An antibody Fv against a Mesorhizobium plasmid maintenance system killer protein

A tryptophan on a short loop between helical stretches is the landmark of this site on the plasmid maintenance system killer protein from an unclassified Mesorhizobium. All structures here are models, and each reported effect comes from a computed assessment of the interface, not from experiment.

Target sequence, possibly one domain of the protein: MLTYFSYQRLSSSMKVRFARKIDALVETDQANSTGLPAGVIASARTKLQFIRGARDERDLRQWTSLHFKRLKGDTNECSIRLNDQYRMHFTLDSSCQPNEIEVTFIGDPH

Starting Fv, numbered sequentially along each chain: VH: QVQLQESGPGLVKPSQTLSLTCSFSGFSLSTGFVSVGWIRQPSGKGLEWLAHIESDDTKAYNPSLKSRLTISKDTSKNQVSLKITSVTAADTAVYFCARSTLQGNPGADWGQGTLVTVSS VL: DIQMTQSTSSLSASVGDRVTITCRASQDIEDFLSWYQQKPGKAVKLLIYYADDLQSGVPSRFSGSGSGTDYTLTISSLQQEDFATYFCLQRYSDSLTFGQGTKLEIK

This is the structural model for those sequences.
Amino acid sequence: MLTYFSYQRLSSSMKVRFARKIDALVETDQANSTGLPAGVIASARTKLQFIRGARDERDLRQWTSLHFKRLKGDTNECSIRLNDQYRMHFTLDSSCQPNEIEVTFIGDPH
Amino acid sequence: QVQLQESGPGLVKPSQTLSLTCSFSGFSLSTGFVSVGWIRQPSGKGLEWLAHIESDDTKAYNPSLKSRLTISKDTSKNQVSLKITSVTAADTAVYFCARSTLQGNPGADWGQGTLVTVSS
Amino acid sequence: DIQMTQSTSSLSASVGDRVTITCRASQDIEDFLSWYQQKPGKAVKLLIYYADDLQSGVPSRFSGSGSGTDYTLTISSLQQEDFATYFCLQRYSDSLTFGQGTKLEIK
């Protein structure tokens, strides 16, 4: 049973792509090749699932576990928290429908 | 159909710990884009948000009350619990639990509320 | 904390009236504003989220507007069942805060 709800979620989901091929592995069976800790990989997968289910930035800002913020001093780059030390950075293009996200970095930005 | 129901002790003595349970049906808090929160309303007054918990166990607390609050979930029982320590008469209120979803603010779906009175 | 102010605590109106209820935030909340309806003995009902998005199942006579710090709930033609208390809520910050409420009473 493919429900109407499941279909609508897919058609309104944000599109996600990766600037770095190494980061794209996080959602594949080759995630160990990223060099990220296993807990960070799991967190990134969960957070990307949230992003793919979101309509736009408003949904991202509302969800506490993301700790979404726009990065300082520049235009489109955003950050979400994966754990105490690790972050995911991305750009968000709200001029597209669905909105598009390009993941630019997964790691410890310190 | 989404339903939430609060249960509590009705009466609590000052300095004790108030324990509240939100039992729900029609959704799960084990996965997905869902949270359950607690809001209270003293008699004749406005609403005050207390805490919420998300399906990944991420928690948020009202900072003015944070030292006294503990929120937790039991996903196998479809329950969320709130504890408030060291209660006083100021904690007398109707207590509500509410569900939030990906697109909504807290309170897309609310319970009916349960009255808790703090009295000696 | 962001304070939410509903400057009118009580408002009298008649069936058929156009009613506006206002809410002011102590800082720009970028449309992260919701409106709720509360009646005695009933569950609180979400009406509007993201300042102007109508919740599913809410009658179209309800609408939201505003931006920045100033937000408005409008009921275009008041019905008997609309007599209730109305609250705004901000979720721009991690510390959610409600307005004090506006009670809409029958005139």
């Amino acid at each position: 049973m493919l429900t109407y709800f499941s279909y609508q979620r897919l058609s309104s989901s944000m599109k996600v792509r990766f600037a770095r091929k190494i980061d794209a592995l996080v959602e594949t069976d080759q995630a160990n090749s990223t060099g990220l800790p296993a807990g960070v990989i799991a967190s990134a997968r969960t957070k990307l699932q949230f992003i793919r289910g979101a309509r736009d930035e408003r949904d991202l800002r509302q969800w506490t576990s993301l700790h979404f913020k726009r990065l300082k001093g520049d235009t489109n780059e955003c950050s979400i928290r994966l754990n105490d030390q690790y972050r995911m950075h991305f750009t968000l293009d709200s001029s597209c429908q669905p909105n598009e996200i390009e993941v630019t970095f997964i790691g410890d930005p310190h | 159909q989404v339903q939430l129901q609060e249960s509590g002790p009705g009466l609590v003595k000052p300095s004790q710990t108030l324990s509240l349970t939100c039992s729900f049906s029609g959704f799960s808090l084990s996965t997905g884009f869902v949270s359950v929160g607690w809001i209270r309303q003293p008699s004749g007054k406005g609403l005050e948000w207390l805490a919420h918990i998300e399906s990944d166990d991420t928690k948020a607390y009202n900072p003015s009350l944070k030292s006294r609050l503990t929120i937790s979930k039991d996903t196998s029982k479809n329950q969320v619990s709130l504890k408030i320590t060291s209660v006083t008469a100021a904690d007398t209120a109707v207590y509500f639990c509410a569900r939030s979803t990906l697109q909504g603010n807290p309170g897309a779906d609310w319970g009916q509320g349960t009255l808790v009175t703090v009295s000696s | 904390d962001i304070q939410m102010t509903q400057s009118t605590s009580s408002l009298s109106a008649s069936v058929g009236d156009r009613v506006t209820i206002t809410c002011r935030a102590s800082q720009d909340i970028e449309d992260f504003l919701s409106w709720y309806q509360q009646k005695p003995g009933k569950a609180v009902k979400l009406l509007i989220y993201y300042a102007d998005d109508l919740q599913s199942g809410v009658p179209s006579r309800f609408s939201g507007s505003g931006s920045g710090t100033d937000y408005t709930l409008t009921i275009s033609s008041l019905q008997q069942e609309d007599f209730a208390t109305y609250f705004c809520l901000q979720r721009y910050s991690d510390s959610l805060t409600f307005g004090q409420g506006t009670k809409l009473e029958i005139k």

Binder residues carry VH or VL, and the rest are the target's. The tryptophan is W63, with F50 and T64 among its neighbors, and the site extends to a charged patch of R55, R58, D59 and R61. Each candidate is built on the running best and compared with it.

We begin with VH F33→L/E54→G/L102→Y. VH F33 lies against Q49, F50 and W63, VH E54 hydrogen-bonds to W63, T64 and S65, and VH L102 contacts G53. The predicted effect is negative. No reliable binding mode emerges, perhaps because aromatic packing and polar anchoring are removed together.

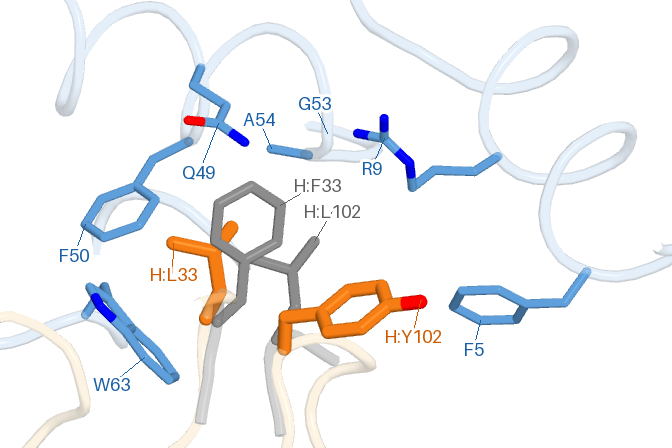
VH F33→L/L102→Y overlaid on the earlier pose near F50, G53 and W63, with old side chains gray, new ones orange and target residues blue. These views use one predicted model apiece and draw its polar contacts as dashes; the text follows the consensus of the predictions, so the two can differ.

In VH G32→F with VL Y49→W, the glycine has no consistent contact and the framework tyrosine grazes R55. This candidate scores below the starting design. Its placement is uncertain, and either larger ring might crowd the interface.

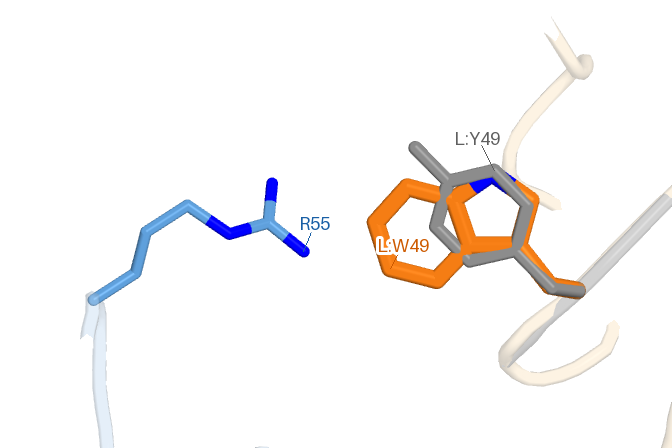
VL Y49→W overlaid on the earlier pose beside R55.

VH G32→P/Q103→F replaces the same glycine and a CDR-H3 glutamine that brushes R55 and D59. The pair is predicted to improve binding and becomes the running best. VH P32 rests on T46, and VH F103 covers F50, G53, A54 and D59. VH F33 also reaches L66, though VH E54 loses hydrogen bonds to W63 and the T64 side chain. Added packing and a stiffer CDR-H1 could both contribute.

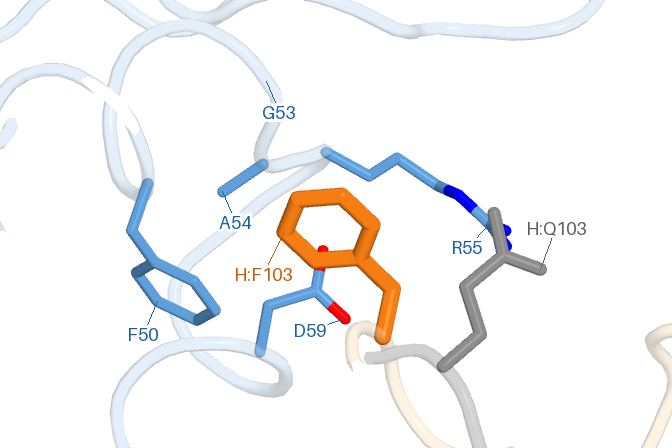
VH Q103→F with F50, G53, A54, R55 and D59.

Next comes VH P32→E/G104→V with VL Y49→S. The proline sits on T46, the glycine's backbone hydrogen-bonds to Q62, and the tyrosine skims R55. The calculation strongly disfavors the combination. With no dependable pose, lost packing cannot be separated from a disturbed CDR-H3.

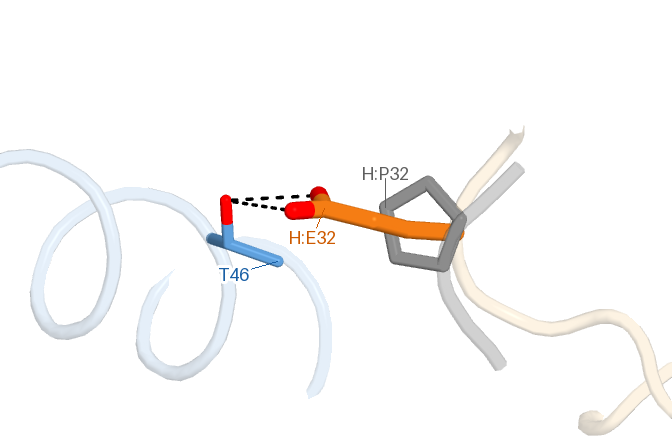
VH P32→E beside T46.

VH F33→Y/N105→L/P106→L alters the ring now lying against K47, F50, W63 and L66, plus two residues at the fringe of Q62. It scores far below the running best. The model cannot settle the complex, and either the added hydroxyl or a reshaped CDR-H3 might be responsible.

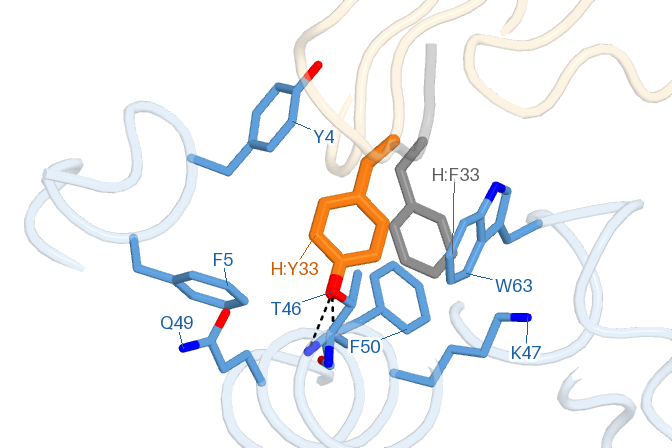
VH F33→Y among T46, K47, F50 and W63.

VH S35→G with VL R91→N shortens a serine touching W63 and an arginine hydrogen-bonded to the Q62 backbone. The result is a much poorer predicted binder, without a trustworthy pose. Glycine offers W63 no side chain, and asparagine may fall short of Q62.

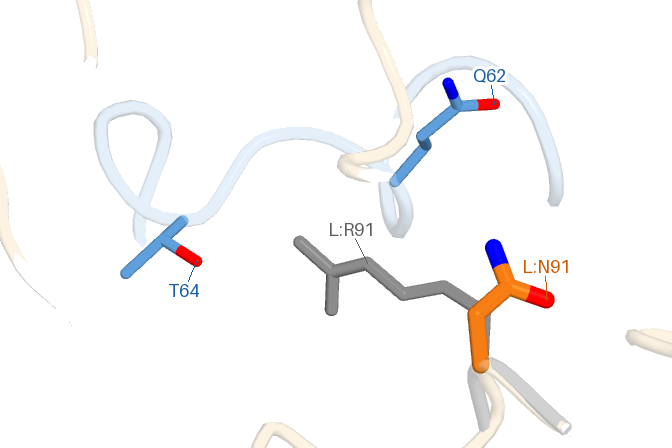
VL R91→N overlaid on the earlier pose near Q62 and T64.

VL F32→W enlarges a CDR-L1 ring that lies against R58 and R61. On its own, this is predicted to impair binding severely. The docking becomes uncertain, suggesting that the space along these arginines fits a phenyl ring but not an indole.

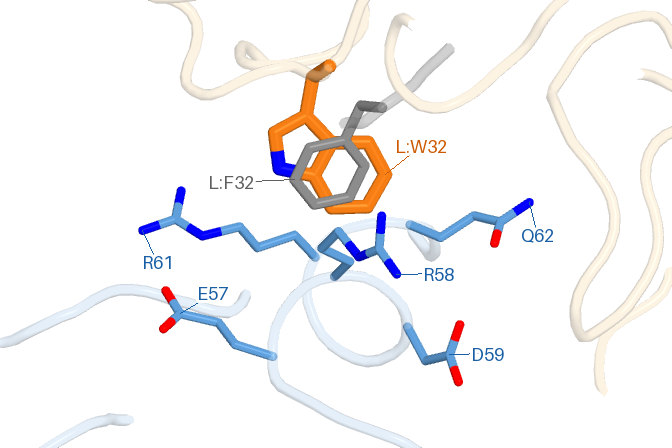
VL F32→W with R58, R61 and Q62.

VH P32→V/E54→A with VL R91→G changes the residue on T46, the glutamate bonded to T64 and S65, and the arginine bonded to Q62. The predicted effect is strongly negative, and no convincing pose remains. Alanine and glycine cannot make those side-chain hydrogen bonds, a plausible but unisolated cause.

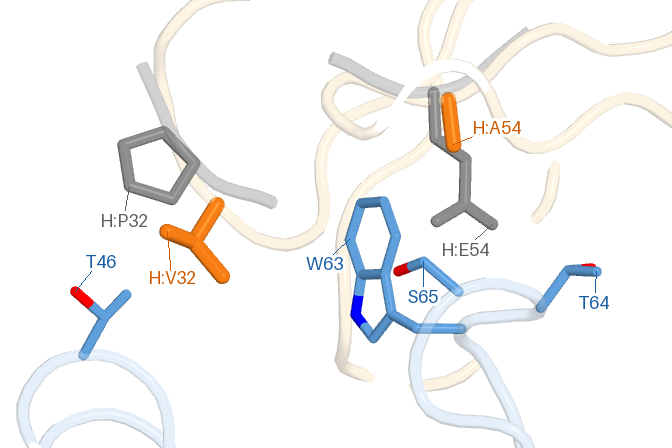
VH P32→V/E54→A overlaid on the earlier pose near T46, W63, T64 and S65.

VH G104→R puts a side chain where only backbone meets Q62. The calculation disfavors it heavily, leaving the binding mode unresolved. CDR-H3 may need glycine's small size or its backbone freedom here, which would also fit the earlier valine.

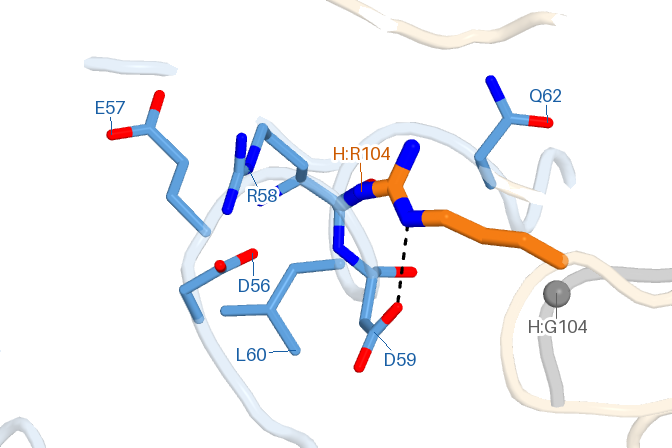
VH G104→R near R58, D59 and Q62.

With VH F33→P, the ring contacting K47, F50, W63 and L66 gives way to a small cyclic residue. This scores far below the running best, with no credible placement. Proline probably cannot fill the same space and may also bend CDR-H1.

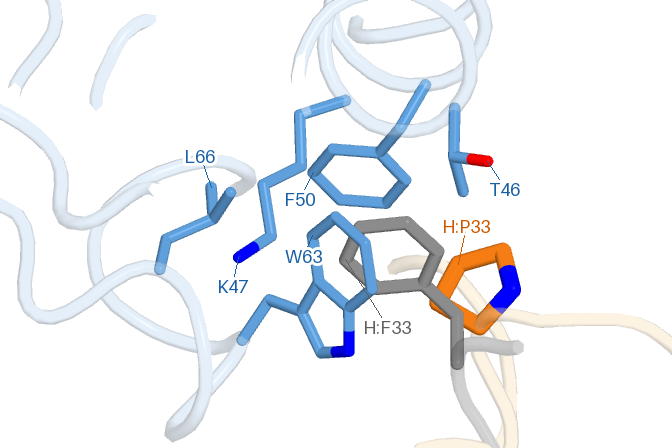
VH F33→P with K47, F50, W63 and L66.

VH D56→K/P106→N involves two marginal contacts, the aspartate with S65 and R81 and the proline with Q62. Predicted binding is greatly impaired and the pose is unreliable. Such light contacts do not explain it, though repulsion from R81 or a looser CDR-H3 is conceivable.

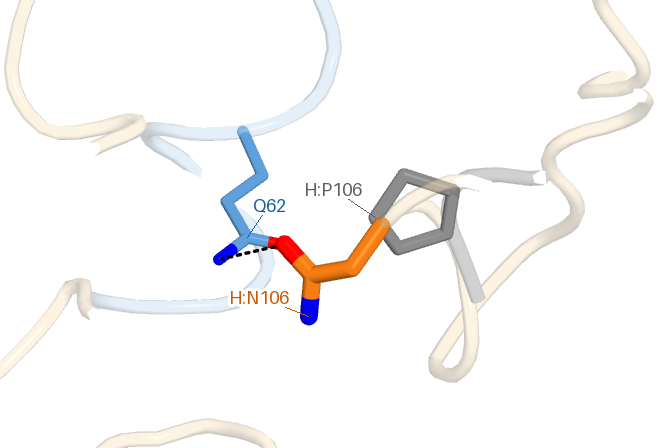
VH P106→N beside Q62.

VH F33→Y with VL D53→G changes the ring against F50 and W63 and an aspartate salt-bridged to R55. This is a far poorer predicted binder, again with no firm pose. Glycine cannot keep the salt bridge, but the tyrosine could matter as much.

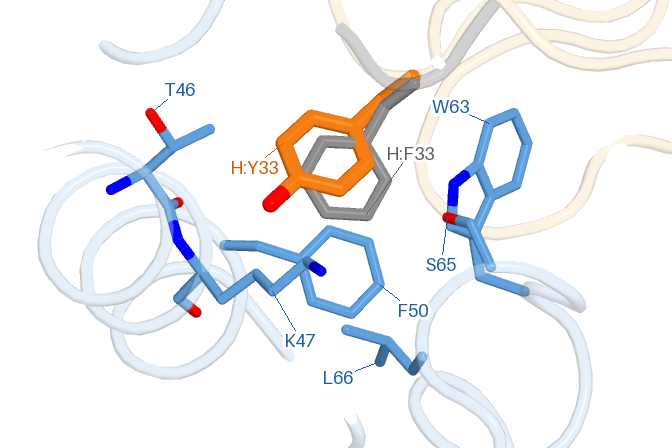
VH F33→Y with K47, F50, W63 and L66.

In VH F103→M/G104→N with VL R91→P, the phenylalanine spans F50, G53, A54 and D59, while the other two hydrogen-bond to Q62. The calculation strongly disfavors the set and yields no clear docking. Disturbing both links to Q62 is one possible reason.

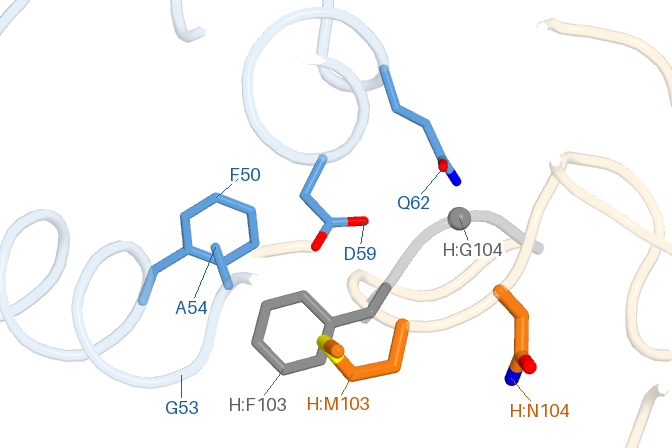
VH F103→M/G104→N overlaid on the earlier pose near F50, D59 and Q62.

VH F33→Y alone adds just a hydroxyl to the ring against K47, F50, W63 and L66. The predicted effect is strongly negative, with no secure pose. This substitution could therefore account for both earlier candidates containing it. Together with the leucine and proline results, it suggests a snug, nonpolar pocket shaped for phenylalanine.

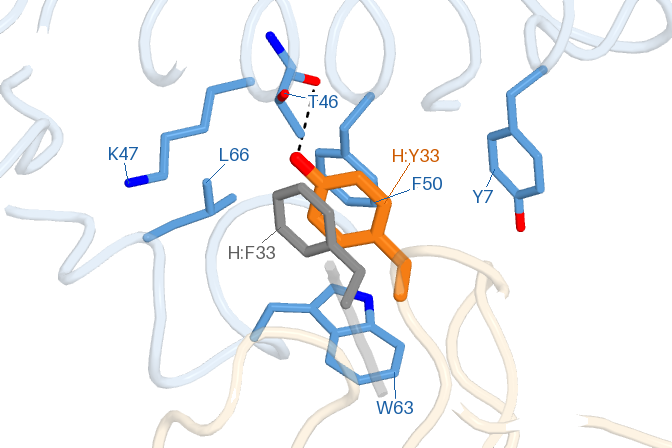
VH F33→Y with Y7, K47, F50, W63 and L66.

VL Y92→D replaces a CDR-L3 tyrosine that only grazes R61. It is predicted to improve binding and is carried forward. The aspartate touches R61 just as lightly, so contacts do not explain the gain, though a negative charge may suit this arginine-rich patch.

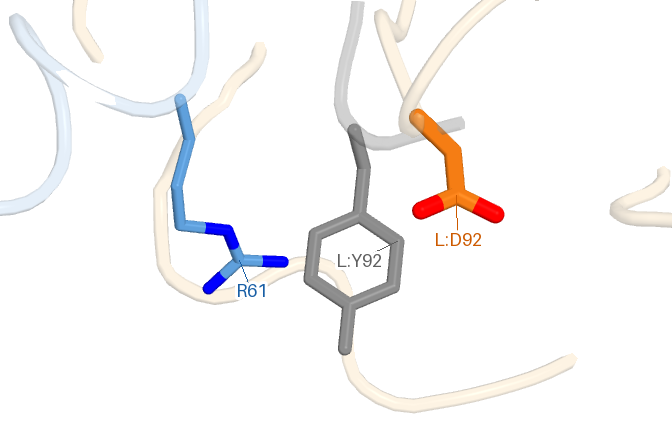
VL Y92→D beside R61.

VH T101→D with VL E30→Q/D53→E follows. The threonine brushes W63, VL E30 pairs with R61 but lies near the like-charged E57, and VL D53 pairs with R55. The candidate scores above the running best and replaces it. VH D101 stays marginal, VL Q30 has no consistent contact, and VL E53 bridges to R58. VH N105 gains a hydrogen bond to Q62 and VL Y49 one to R55. VH F103 trades F50 for R55, while VH L102 loses F50 and its backbone bond to W63. Relief of repulsion and glutamate's longer reach may help, but neither is isolated.

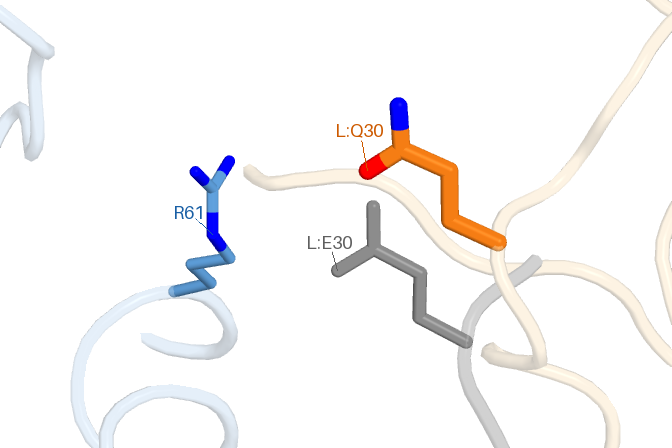
VL E30→Q beside R61.

VH F103→R changes a ring that now lies on R55 and D59, its backbone bonded to W63. The calculation favors it, making it the running best. Arginine retains those contacts and adds a salt bridge to D59, which probably outweighs its closeness to R55. VL E53 also pairs with R55, perhaps buffering that charge, as VL Y49 lets go of it.

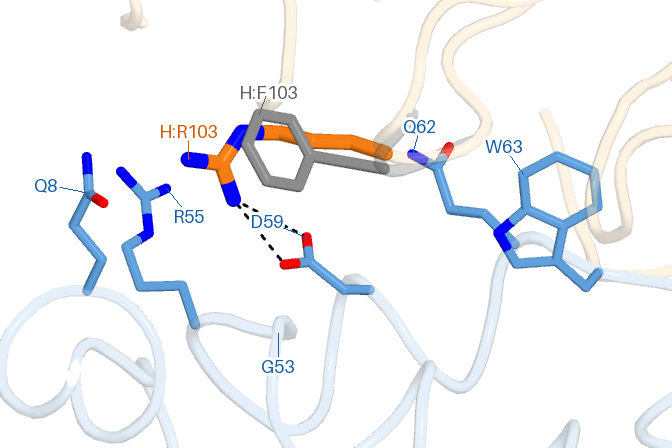
VH F103→R with R55, D59 and W63.

VH P32→F/H52→L/G104→P replaces the proline on T46, a histidine hydrogen-bonded to T64, and the glycine now skimming Q62 and W63. The result is a much poorer predicted binder, and its pose shifts. VH F32 spreads over T46, Q49 and F50, and VH P104 meets Y7 and R55, but VH L52 scarcely reaches T64. VH F33 leaves T46, K47 and W63 for G53 and A54, so the new contacts may come at the price of its original seat.

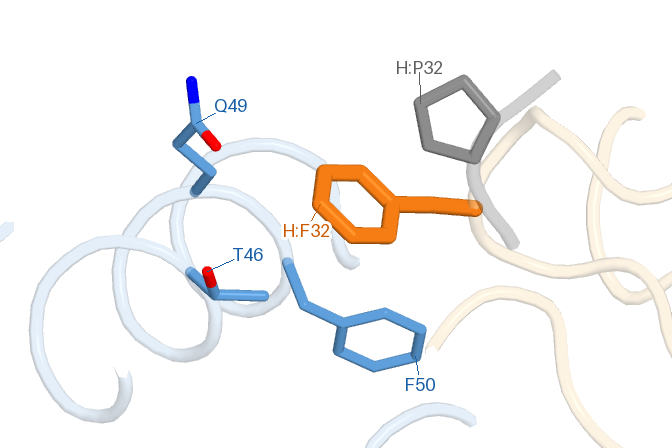
VH P32→F with T46, Q49 and F50, the old binder overlaid on the new pose.

The best design overall carries VH G32→P/T101→D/Q103→R and VL E30→Q/D53→E/Y92→D. It scores far above the start, with a confidently modelled interface in which VL Q30 now hydrogen-bonds to R61.

Final sequence: VH: QVQLQESGPGLVKPSQTLSLTCSFSGFSLSTPFVSVGWIRQPSGKGLEWLAHIESDDTKAYNPSLKSRLTISKDTSKNQVSLKITSVTAADTAVYFCARSDLRGNPGADWGQGTLVTVSS VL: DIQMTQSTSSLSASVGDRVTITCRASQDIQDFLSWYQQKPGKAVKLLIYYADELQSGVPSRFSGSGSGTDYTLTISSLQQEDFATYFCLQRDSDSLTFGQGTKLEIK

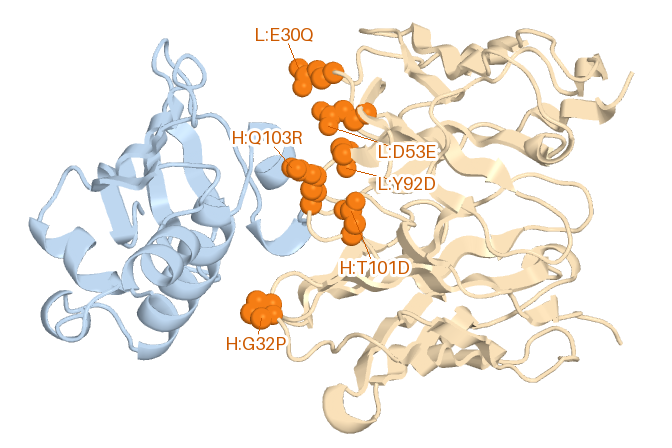
The final complex, target pale blue and binder pale orange, with side chains that differ from the start as orange spheres.

For this target, the predictions favor phenylalanine at VH 33 against F50, W63 and L66, with proline at VH 32 on T46. They favor keeping hydrogen-bonding side chains at VH H52 and E54 for T64 and S65, and at VL R91 for Q62, although these were changed only in combinations. VL Y50, never varied, also holds D59 and Q62. The charged patch is best matched by arginine at VH 103 for D59, an acid at VL 53 for R55 and R58, aspartate at VL 92, and phenylalanine at VL 32 along R58 and R61. The clearest things to avoid in the calculations are tyrosine or proline at VH 33, tryptophan at VL 32, and replacing the glycine at VH 104.